# Stepwise replacements in a minibinder against a NUDIX domain protein

The target was a NUDIX domain-containing protein from Bacteroidota.

Target sequence: MFNFNIRVYGILRDSNNRVLVSDEFIRGEYYTKFPGGGLEFGEGTRDCLAREFMEETGLAVTIGDHIYTTDIFQLSAFNKEHQIISIYYFVHAAEPVALETKTKIFDFLPEQVADKTAQCEVFRWIEWDDLTVETVSLPLDKIVVNILKDKPGDIPHDNTMLVRSFQ

Starting minibinder, 67 residues: MIYLAPQYRSEDYDFQWFDDGVVEVFKWTGSIYEPVAEREAESFEEFREVAKEYLEENGADPDKLDL

Predicted starting complex, target first:
């Protein structure tokens, strides 16, 4: 059965001009991606991204300006009957950002990647000047990198205020 | 977590690689992308080469592979 799956991702750029990425090992392959995840029924996209950041990083974040919504035909890696729409926002966290990060790309212990069925993730900062389409693995993230390098600005939003305004 | 199929696009063609190793080849019909072929790849590097080979076999420019 053909379905759409909505995913939401975040660009967290700190005051030192670094951008947060996730290095992942999945099914024997290495990927560098922006953090985020799947939209669940009953939540808005900004609330989804805040929840995913809390779940993955432990960071309480606020969501800023929208960057990009998928405008190409993109399928799920797991199901060719599932079409993906990904939505990207800027993200803000209180500094100093309380998150354990690595400095080396794909800095996994050998036991973490010993088995192709293993799945693991570490976080890393990329200096803004080092961020290129080559530093991320998947097509929608590459589109976003091009947008960011052309439009690096951002304005924080309070998406919970929009919800409260309708009460 | 990875939910997106790795993807390449060129002109009317769209290549997406699935977790079982299948590469689906889609062609733009003027309104939608429809599947036209299947190939296989075991790595990112092989996926890119498979896409380039398909473009050559079908008279398209293999050097115009995007994403």
């Amino acid at each position: 059965m053909f379905n759409f799956n909505i995913r939401v991702y975040g660009i967290l750029r700190d005051s030192n001009n670094r951008v947060l990425v996730s290095d992942e090992f999945i099914r024997g392959e290495y990927y560098t991606k922006f953090p985020g995840g799947g939209l669940e029924f009953g939540e808005g996209t900004r609330d989804c991204l805040a929840r995913e950041f809390m779940e993955e990083t432990g960071l309480a974040v606020t969501i800023g300006d929208h960057i990009y919504t998928t405008d190409i035909f993109q399928l799920s890696a797991f199901n060719k009957e599932h079409q993906i729409i990904s939505i990207y926002y800027f993200v803000h966290a209180a500094e100093p950002v309380a998150l354990e990060t690595k400095t080396k790309i794909f800095d996994f212990l050998p036991e973490q990647v010993a088995d192709k069925t293993a799945q693991c993730e570490v976080f890393r900062w990329i200096e803004w000047d080092d961020l290129t389409v080559e530093t991320v693995s998947l097509p929608l993230d590459k589109i976003v990198v091009n947008i960011l390098k052309d439009k690096p600005g951002d304005i924080p939003h309070d998406n919970t205020m929009l919800v409260r305004s309708f009460q | 977590m990875i939910y997106l199929a790795p993807q390449y696009r060129s002109e009317d063609y769209d290549f997406q690689w699935f977790d079982d190793g299948v590469v689906e080849v889609f062609k733009w019909t003027g309104s939608i992308y429809e599947p036209v072929a299947e190939r296989e790849a075991e790595s990112f590097e092989e996926f890119r080469e498979v896409a380039k080979e398909y473009l050559e076999e079908n008279g398209a420019d293999p050097d115009k592979l995007d994403l």

The site centered on the target's I72 to K80 loop, which offered both exposed backbone and hydrophobic side chains. Nearby lay strands of mixed polar and nonpolar character, and a hydrophobic patch formed by target L138, P139 and L140.

None of these binders was made or assayed; all structures and binding effects were computed. Each step made replacements in the best binder so far, called the reference, which at first was the starting design.

## 1. R9->E/L67->G

Binder R9, on the first strand, rested against target I72, and the binder's terminal L67 against target P139. Predicted binding strength for the variant seemed far lower than for the reference. No reliable complex emerged. Either the charge reversal or the lost leucine contact could have been responsible.

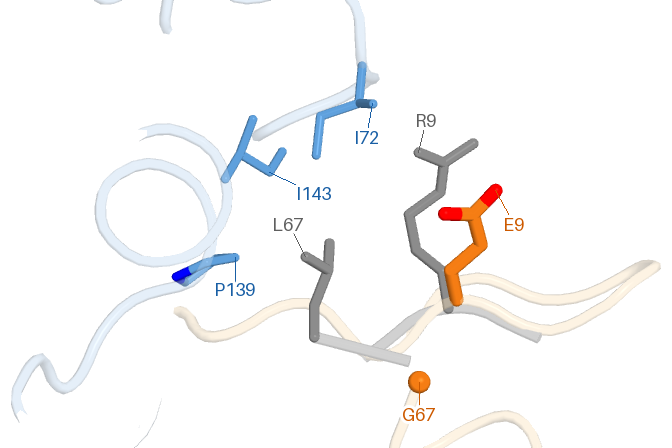
R9->E/L67->G laid onto the reference pose, with old side chains gray, new ones orange and target I72, P139 and I143 blue. Dashes in these pictures mark polar contacts in a single prediction; some don't hold up in repeat predictions, and the text doesn't count them.

## 2. A5->G/F26->V

In the binder's N-terminal loop, A5 touched target A77 and hydrogen-bonded through its backbone to target Q74 and L75. Binder F26, on the third strand, lay against target F73 and L75. The computed binding call was a large loss, and the variant's placement was uncertain. Glycine may have loosened the loop, or valine may have covered too little hydrophobic surface.

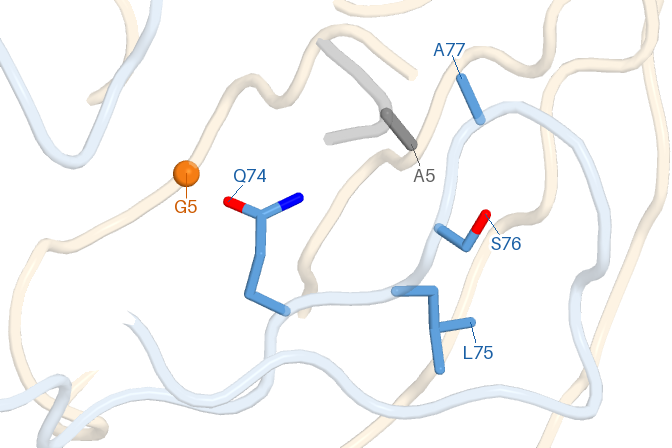
A5->G laid onto the reference pose, beside target Q74, L75, S76 and A77.

## 3. Q7->W/Q16->I

Binder Q7, on the first strand, hydrogen-bonded to target F73's backbone and touched P139. Binder Q16, on the second, hydrogen-bonded to target Q74 and the backbone of F73 and L75. The variant was predicted to bind far more loosely than the reference, with no dependable pose. Added bulk or lost hydrogen bonds might explain this, but neither replacement could be singled out.

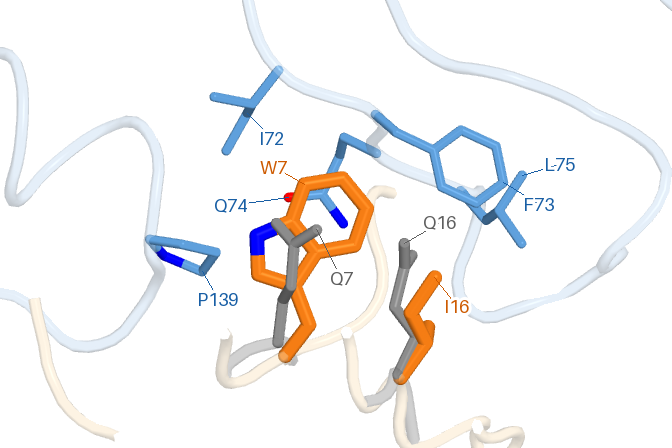
Q7->W/Q16->I laid onto the reference pose, near target I72 to L75 and P139.

## 4. D14->W

Binder D14, on the second strand, only grazed target F73. Modelled affinity following the replacement turned out much lower, and the binder could not be placed reliably. So slight an original contact did not explain the loss, though a large ring may not have fitted there.

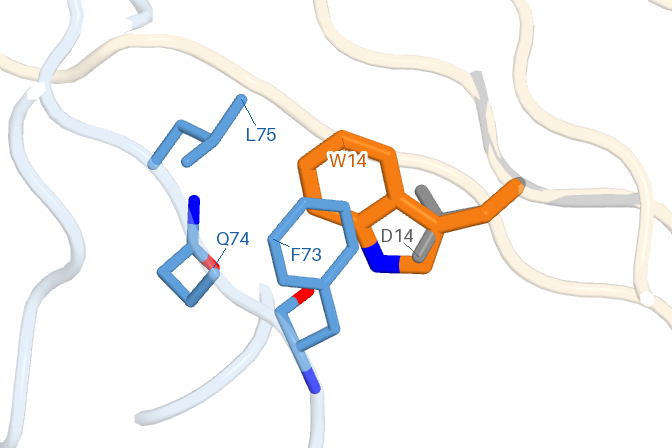
D14->W laid onto the reference pose, beside target F73, Q74 and L75.

## 5. Q7->L

This step changed only binder Q7, which had met target F73's backbone and P139. Predicted binding went down. The binder adopted a different pose, in which L7 had no lasting target contact. A branched leucine perhaps fitted this spot less well than the longer, more flexible glutamine.

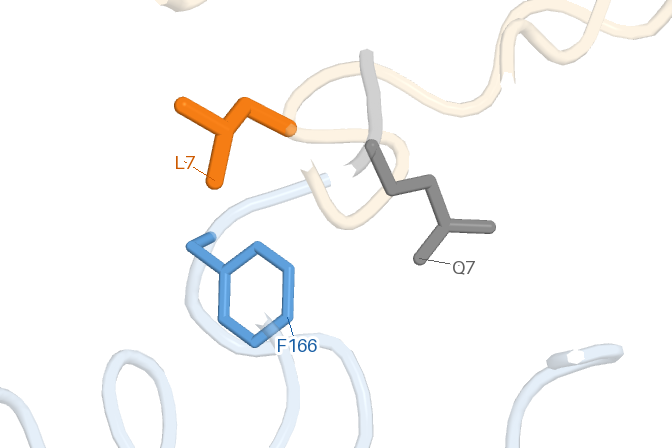
Q7->L with the old binder laid onto the new pose, showing target F166.

## 6. W17->K

Binder W17, on the second strand, leaned on target E29. Checked in silico, the replacement looked like a wash, and it was not kept. K17 just brushed target A77, while binder Y3 gained contact with target Y31 and binder Q16 lost its hydrogen bond to target Q74. The tryptophan contact seemed dispensable.

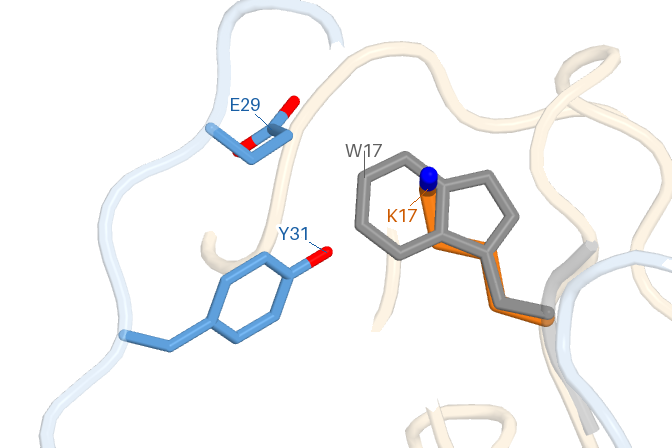
W17->K with target E29 and Y31.

## 7. E38->Q

Binder E38, on the fourth strand, formed a salt bridge with target K80. Predicted binding strength seemed level with the reference, which was retained. Q38 hardly reached K80. The lost bridge probably mattered little, perhaps because binder E24 also paired with that lysine.

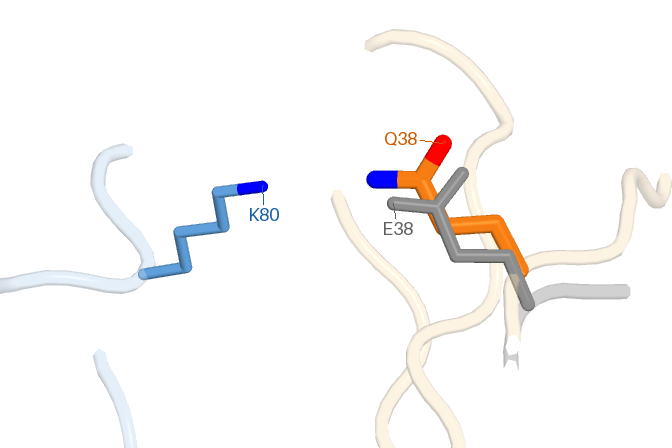
E38->Q with target K80.

## 8. L4->E

Binder L4, in the N-terminal loop, nestled among target Q74, I84 and L140. The computed binding call was a gain, and the variant became the reference.

E4 kept those contacts, hydrogen-bonded to target Y9 and S86, and formed a salt bridge with target K33. Binder Q7 also took over from Q16 in hydrogen-bonding to target Q74. The carboxylate likely satisfied polar groups that leucine could not, which shows why it pays to look for hydroxyls and charges around a hydrophobic contact.

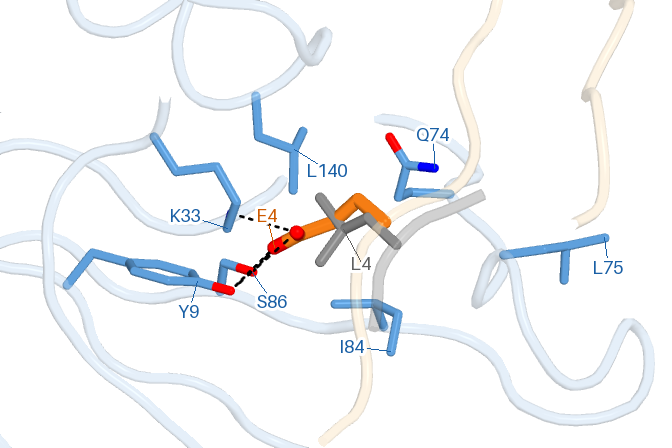
L4->E among target Y9, K33, Q74, I84, S86 and L140.

## 9. Q7->M/F26->Y

Binder Q7 now hydrogen-bonded to target Q74 and F73's backbone and touched P139, while binder F26 covered target F73 and L75. The variant was predicted to bind on par with the reference and was set aside. M7 lay against target I72, Q74 and P139, and Y26 preserved the ring's contacts. Flexible, unbranched methionine may have offset the lost hydrogen bonds through packing.

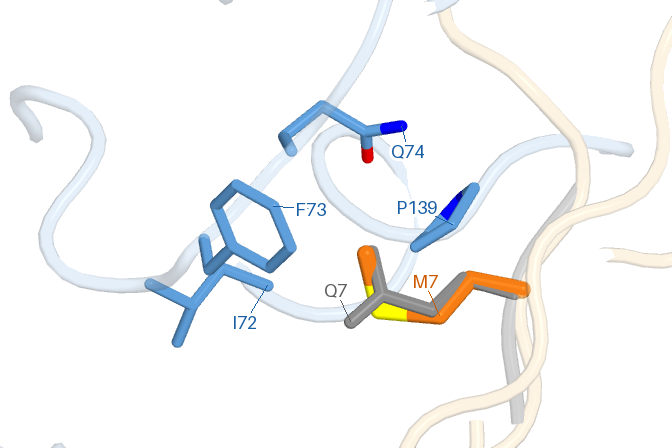
Q7->M with target I72, F73, Q74 and P139.

## 10. D66->S

Binder D66, in the C-terminal loop, had only a glancing contact with target D154. Modelled affinity turned out essentially unchanged, so the reference stood. S66 made no persistent target contact, suggesting a peripheral position. Elsewhere, binder I2 reached target R7, binder Y3 and E4 reached target L138, and E4 left target Y9 and I84.

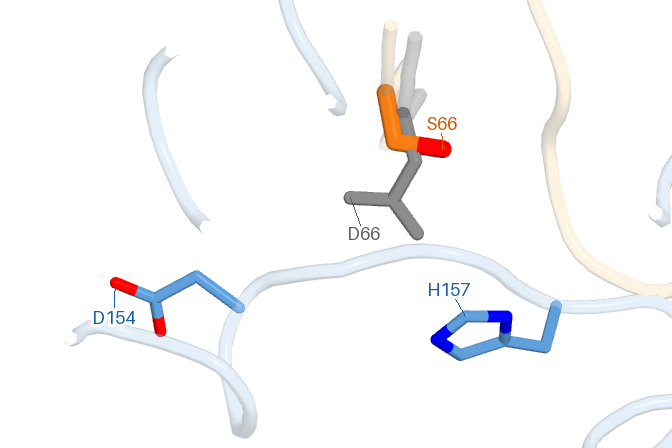
D66->S with target D154 and H157.

## 11. D14->Y

Binder D14, at the fringe of target F73, was exchanged for tyrosine. Predicted binding went sharply down, and no trustworthy pose was found. Together with step 4, this suggested that the position tolerated aromatic bulk poorly, or needed aspartate for a reason the contacts did not reveal.

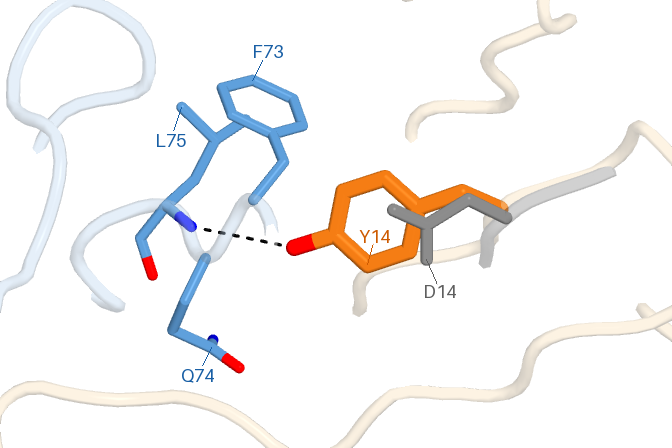
D14->Y with target F73, Q74 and L75.

## 12. Q16->Y

Binder Q16 hydrogen-bonded to the backbone of target F73 and L75 and rested on L75. In silico, the replacement looked like a major downgrade. Y16 lay along target F73 to L75 and kept the bond to F73 but not to L75, while binder Q7 lost its bond to target Q74. Broader contact apparently could not replace an amide, which can donate and accept hydrogen bonds through separate atoms.

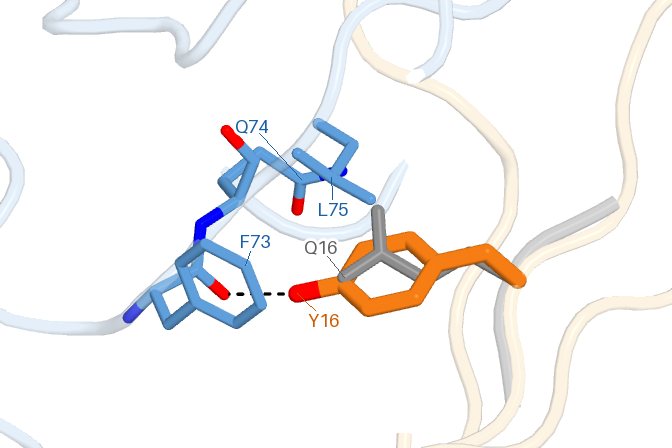
Q16->Y with target F73, Q74 and L75.

## 13. Y3->L/E4->F

In the reference, binder Y3 hydrogen-bonded to target E24, touched I26, K33 and F78, and paired backbones with A77. Neighboring binder E4 made its polar links to target Y9, S86 and K33. Predicted binding strength seemed far lower than for the reference.

L3 kept the backbone pairing, and both new side chains found hydrophobic partners, including target L138. Their predecessors' side-chain hydrogen bonds and salt bridge were gone, however. Losing the glutamate was a plausible cause given step 8, although L3 could have contributed.

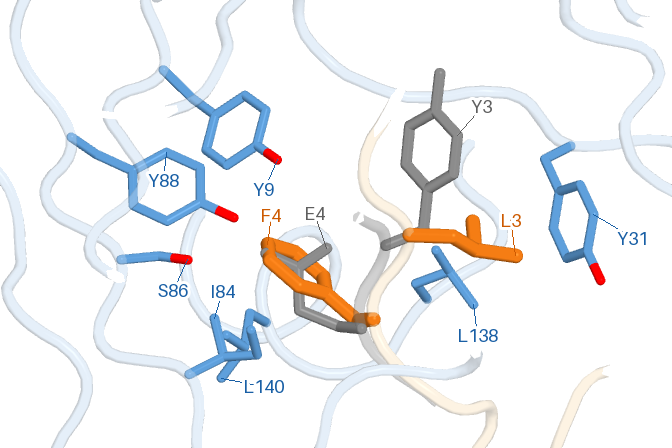
Y3->L/E4->F among target Y9, Y31, I84, S86, L138 and L140.

## 14. Q16->V

Valine took the place of binder Q16, whose amide had bridged the backbone of target F73 and L75. The computed binding call was a loss. V16 touched only L75. Binder E4 gained a salt bridge with target R7, and binder Q7 shifted from target P139 to bond with L75's backbone, but this apparently did not make up for the missing amide.

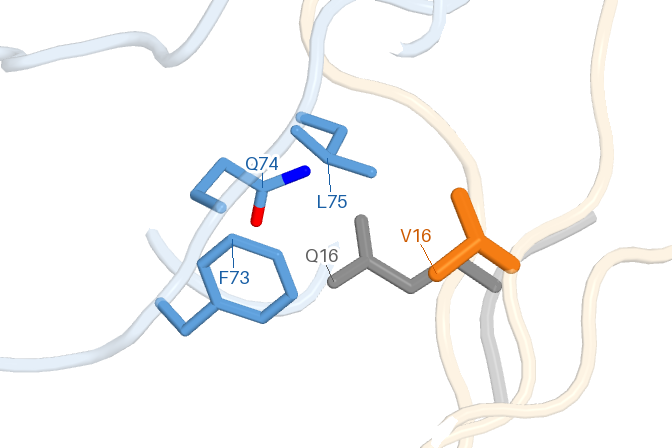
Q16->V with target F73, Q74 and L75.

## 15. Q16->R

The same binder glutamine, bonded to target F73 and L75, became arginine. The variant was predicted to bind far more loosely, and its pose was unresolved. Arginine is longer and its side chain only donates hydrogen bonds, so it probably could not reproduce glutamine's fit.

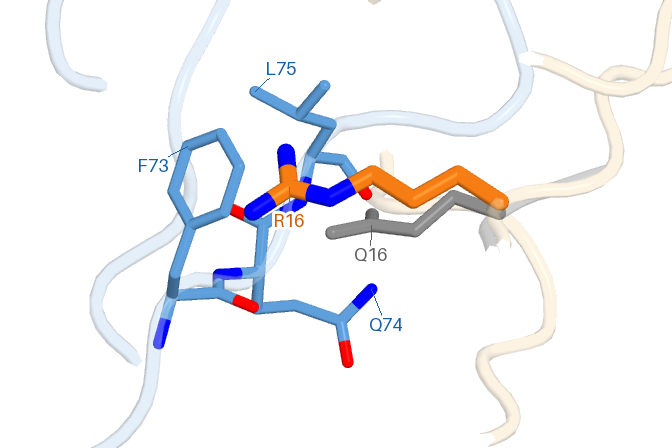
Q16->R laid onto the reference pose, beside target F73, Q74 and L75.

## 16. D19->F

Binder D19, in the loop after the second strand, formed a salt bridge with target R27, touched F78 and paired backbones with A77. Modelled affinity turned out higher, and this variant, still carrying E4, became the reference.

F19 kept the backbone pairing and settled against target I26, R27, A77 and F78, with its backbone also bonding to R27. Covering this largely nonpolar patch was likely worth more than the salt bridge.

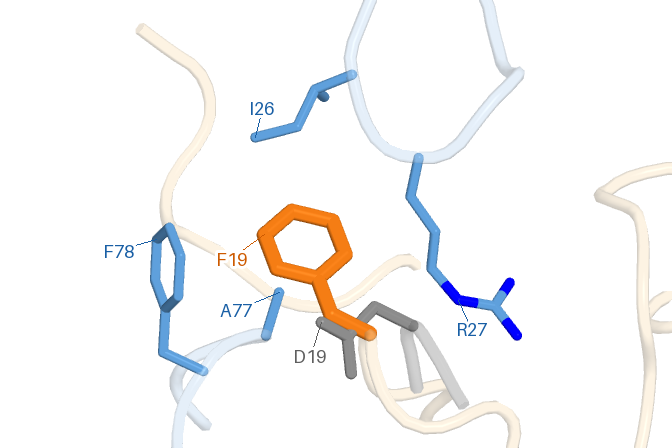
D19->F with target I26, R27, A77 and F78.

## 17. A41->W

Binder A41, in the loop before the first helix, skimmed target R27. Predicted binding dropped steeply. W41 found no stable target partner. Binder F44 moved from target Y31 to E29, binder Y3 reached target N5, and binder E4 and Q7 lost, respectively, contact with target I84 and a hydrogen bond to target Q74. The bulk may have disturbed the binder's seating indirectly.

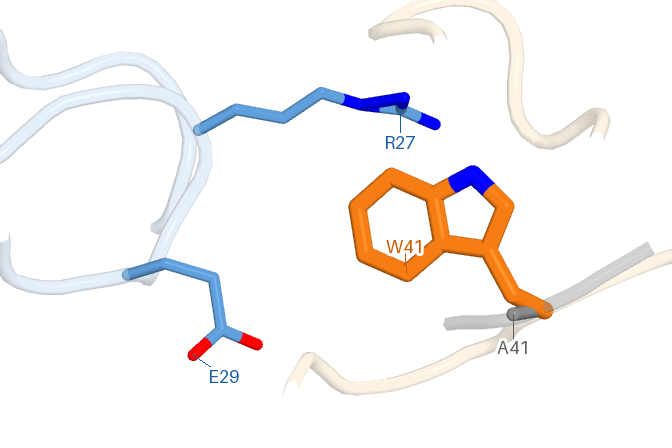
A41->W with target R27 and E29.

## 18. Y3->D/F44->R

Binder Y3 now lay against target R7, S76, F78 and I84, still pairing backbones with A77. Binder F44, on the first helix, touched target Y31 and bonded through its backbone to E29. Checked in silico, the pair looked like an upgrade, and both replacements were kept.

D3 formed a salt bridge with target R7 and hydrogen bonds to N5 and S76. R44 lay along target E29 and Y31 and hydrogen-bonded to Y30's backbone. Both positions retained their backbone bonds, though binder Q7 lost its bond to target Q74. Better polar matching at either position, or both, could explain the gain.

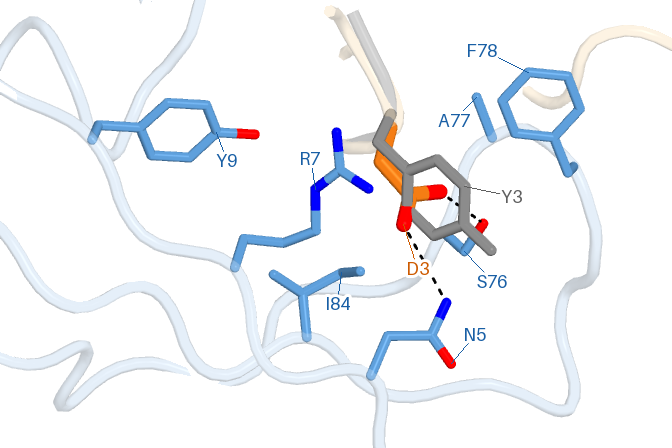
Y3->D among target N5, R7, S76, A77, F78 and I84.

## The resulting design

The best design came from step 18 and carried Y3->D/L4->E/D19->F/F44->R. It was predicted to bind far better than the start, with a confidently modelled interface.

Final sequence: MIDEAPQYRSEDYDFQWFFDGVVEVFKWTGSIYEPVAEREAESREEFREVAKEYLEENGADPDKLDL

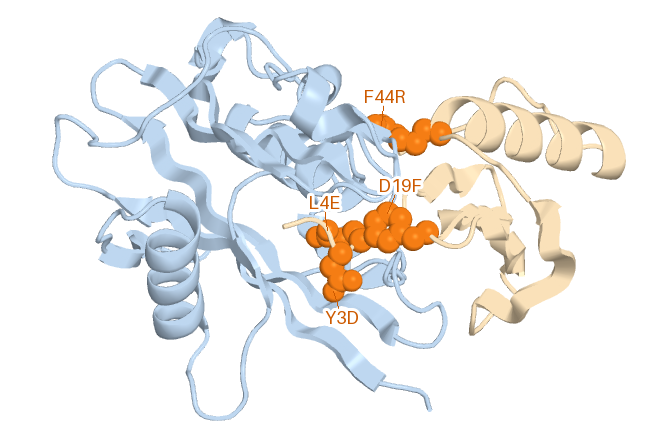
The whole final complex, with the target pale blue, the binder pale orange and side chains that differ from the start as orange spheres.

## What this target wants from a binder

The predictions favored a binder that gripped the backbone of the target's F73 to A77 stretch, using its own backbone at positions 3, 5 and 19 and a glutamine at 16. Aromatic binder residues at 18, 26 and 33 covered the same loop.

On that base, they favored glutamate at binder position 4, facing target Y9, K33 and S86, and phenylalanine at 19, against target I26, R27 and F78. Aspartate at 3, near target R7, and arginine at 44, along target E29 to Y31, were favored as a pair. Binder position 7 seemed to suit an unbranched side chain, either glutamine or, alongside Y26, methionine. The replacements tried at 17, 38 and 66 made little predicted difference.

The predictions argued against replacing binder Q16, placing leucine at 7, adding large aromatics at 14 or 41, or making 3 and 4 both nonpolar. They also disfavored the pairs R9->E/L67->G and A5->G/F26->V.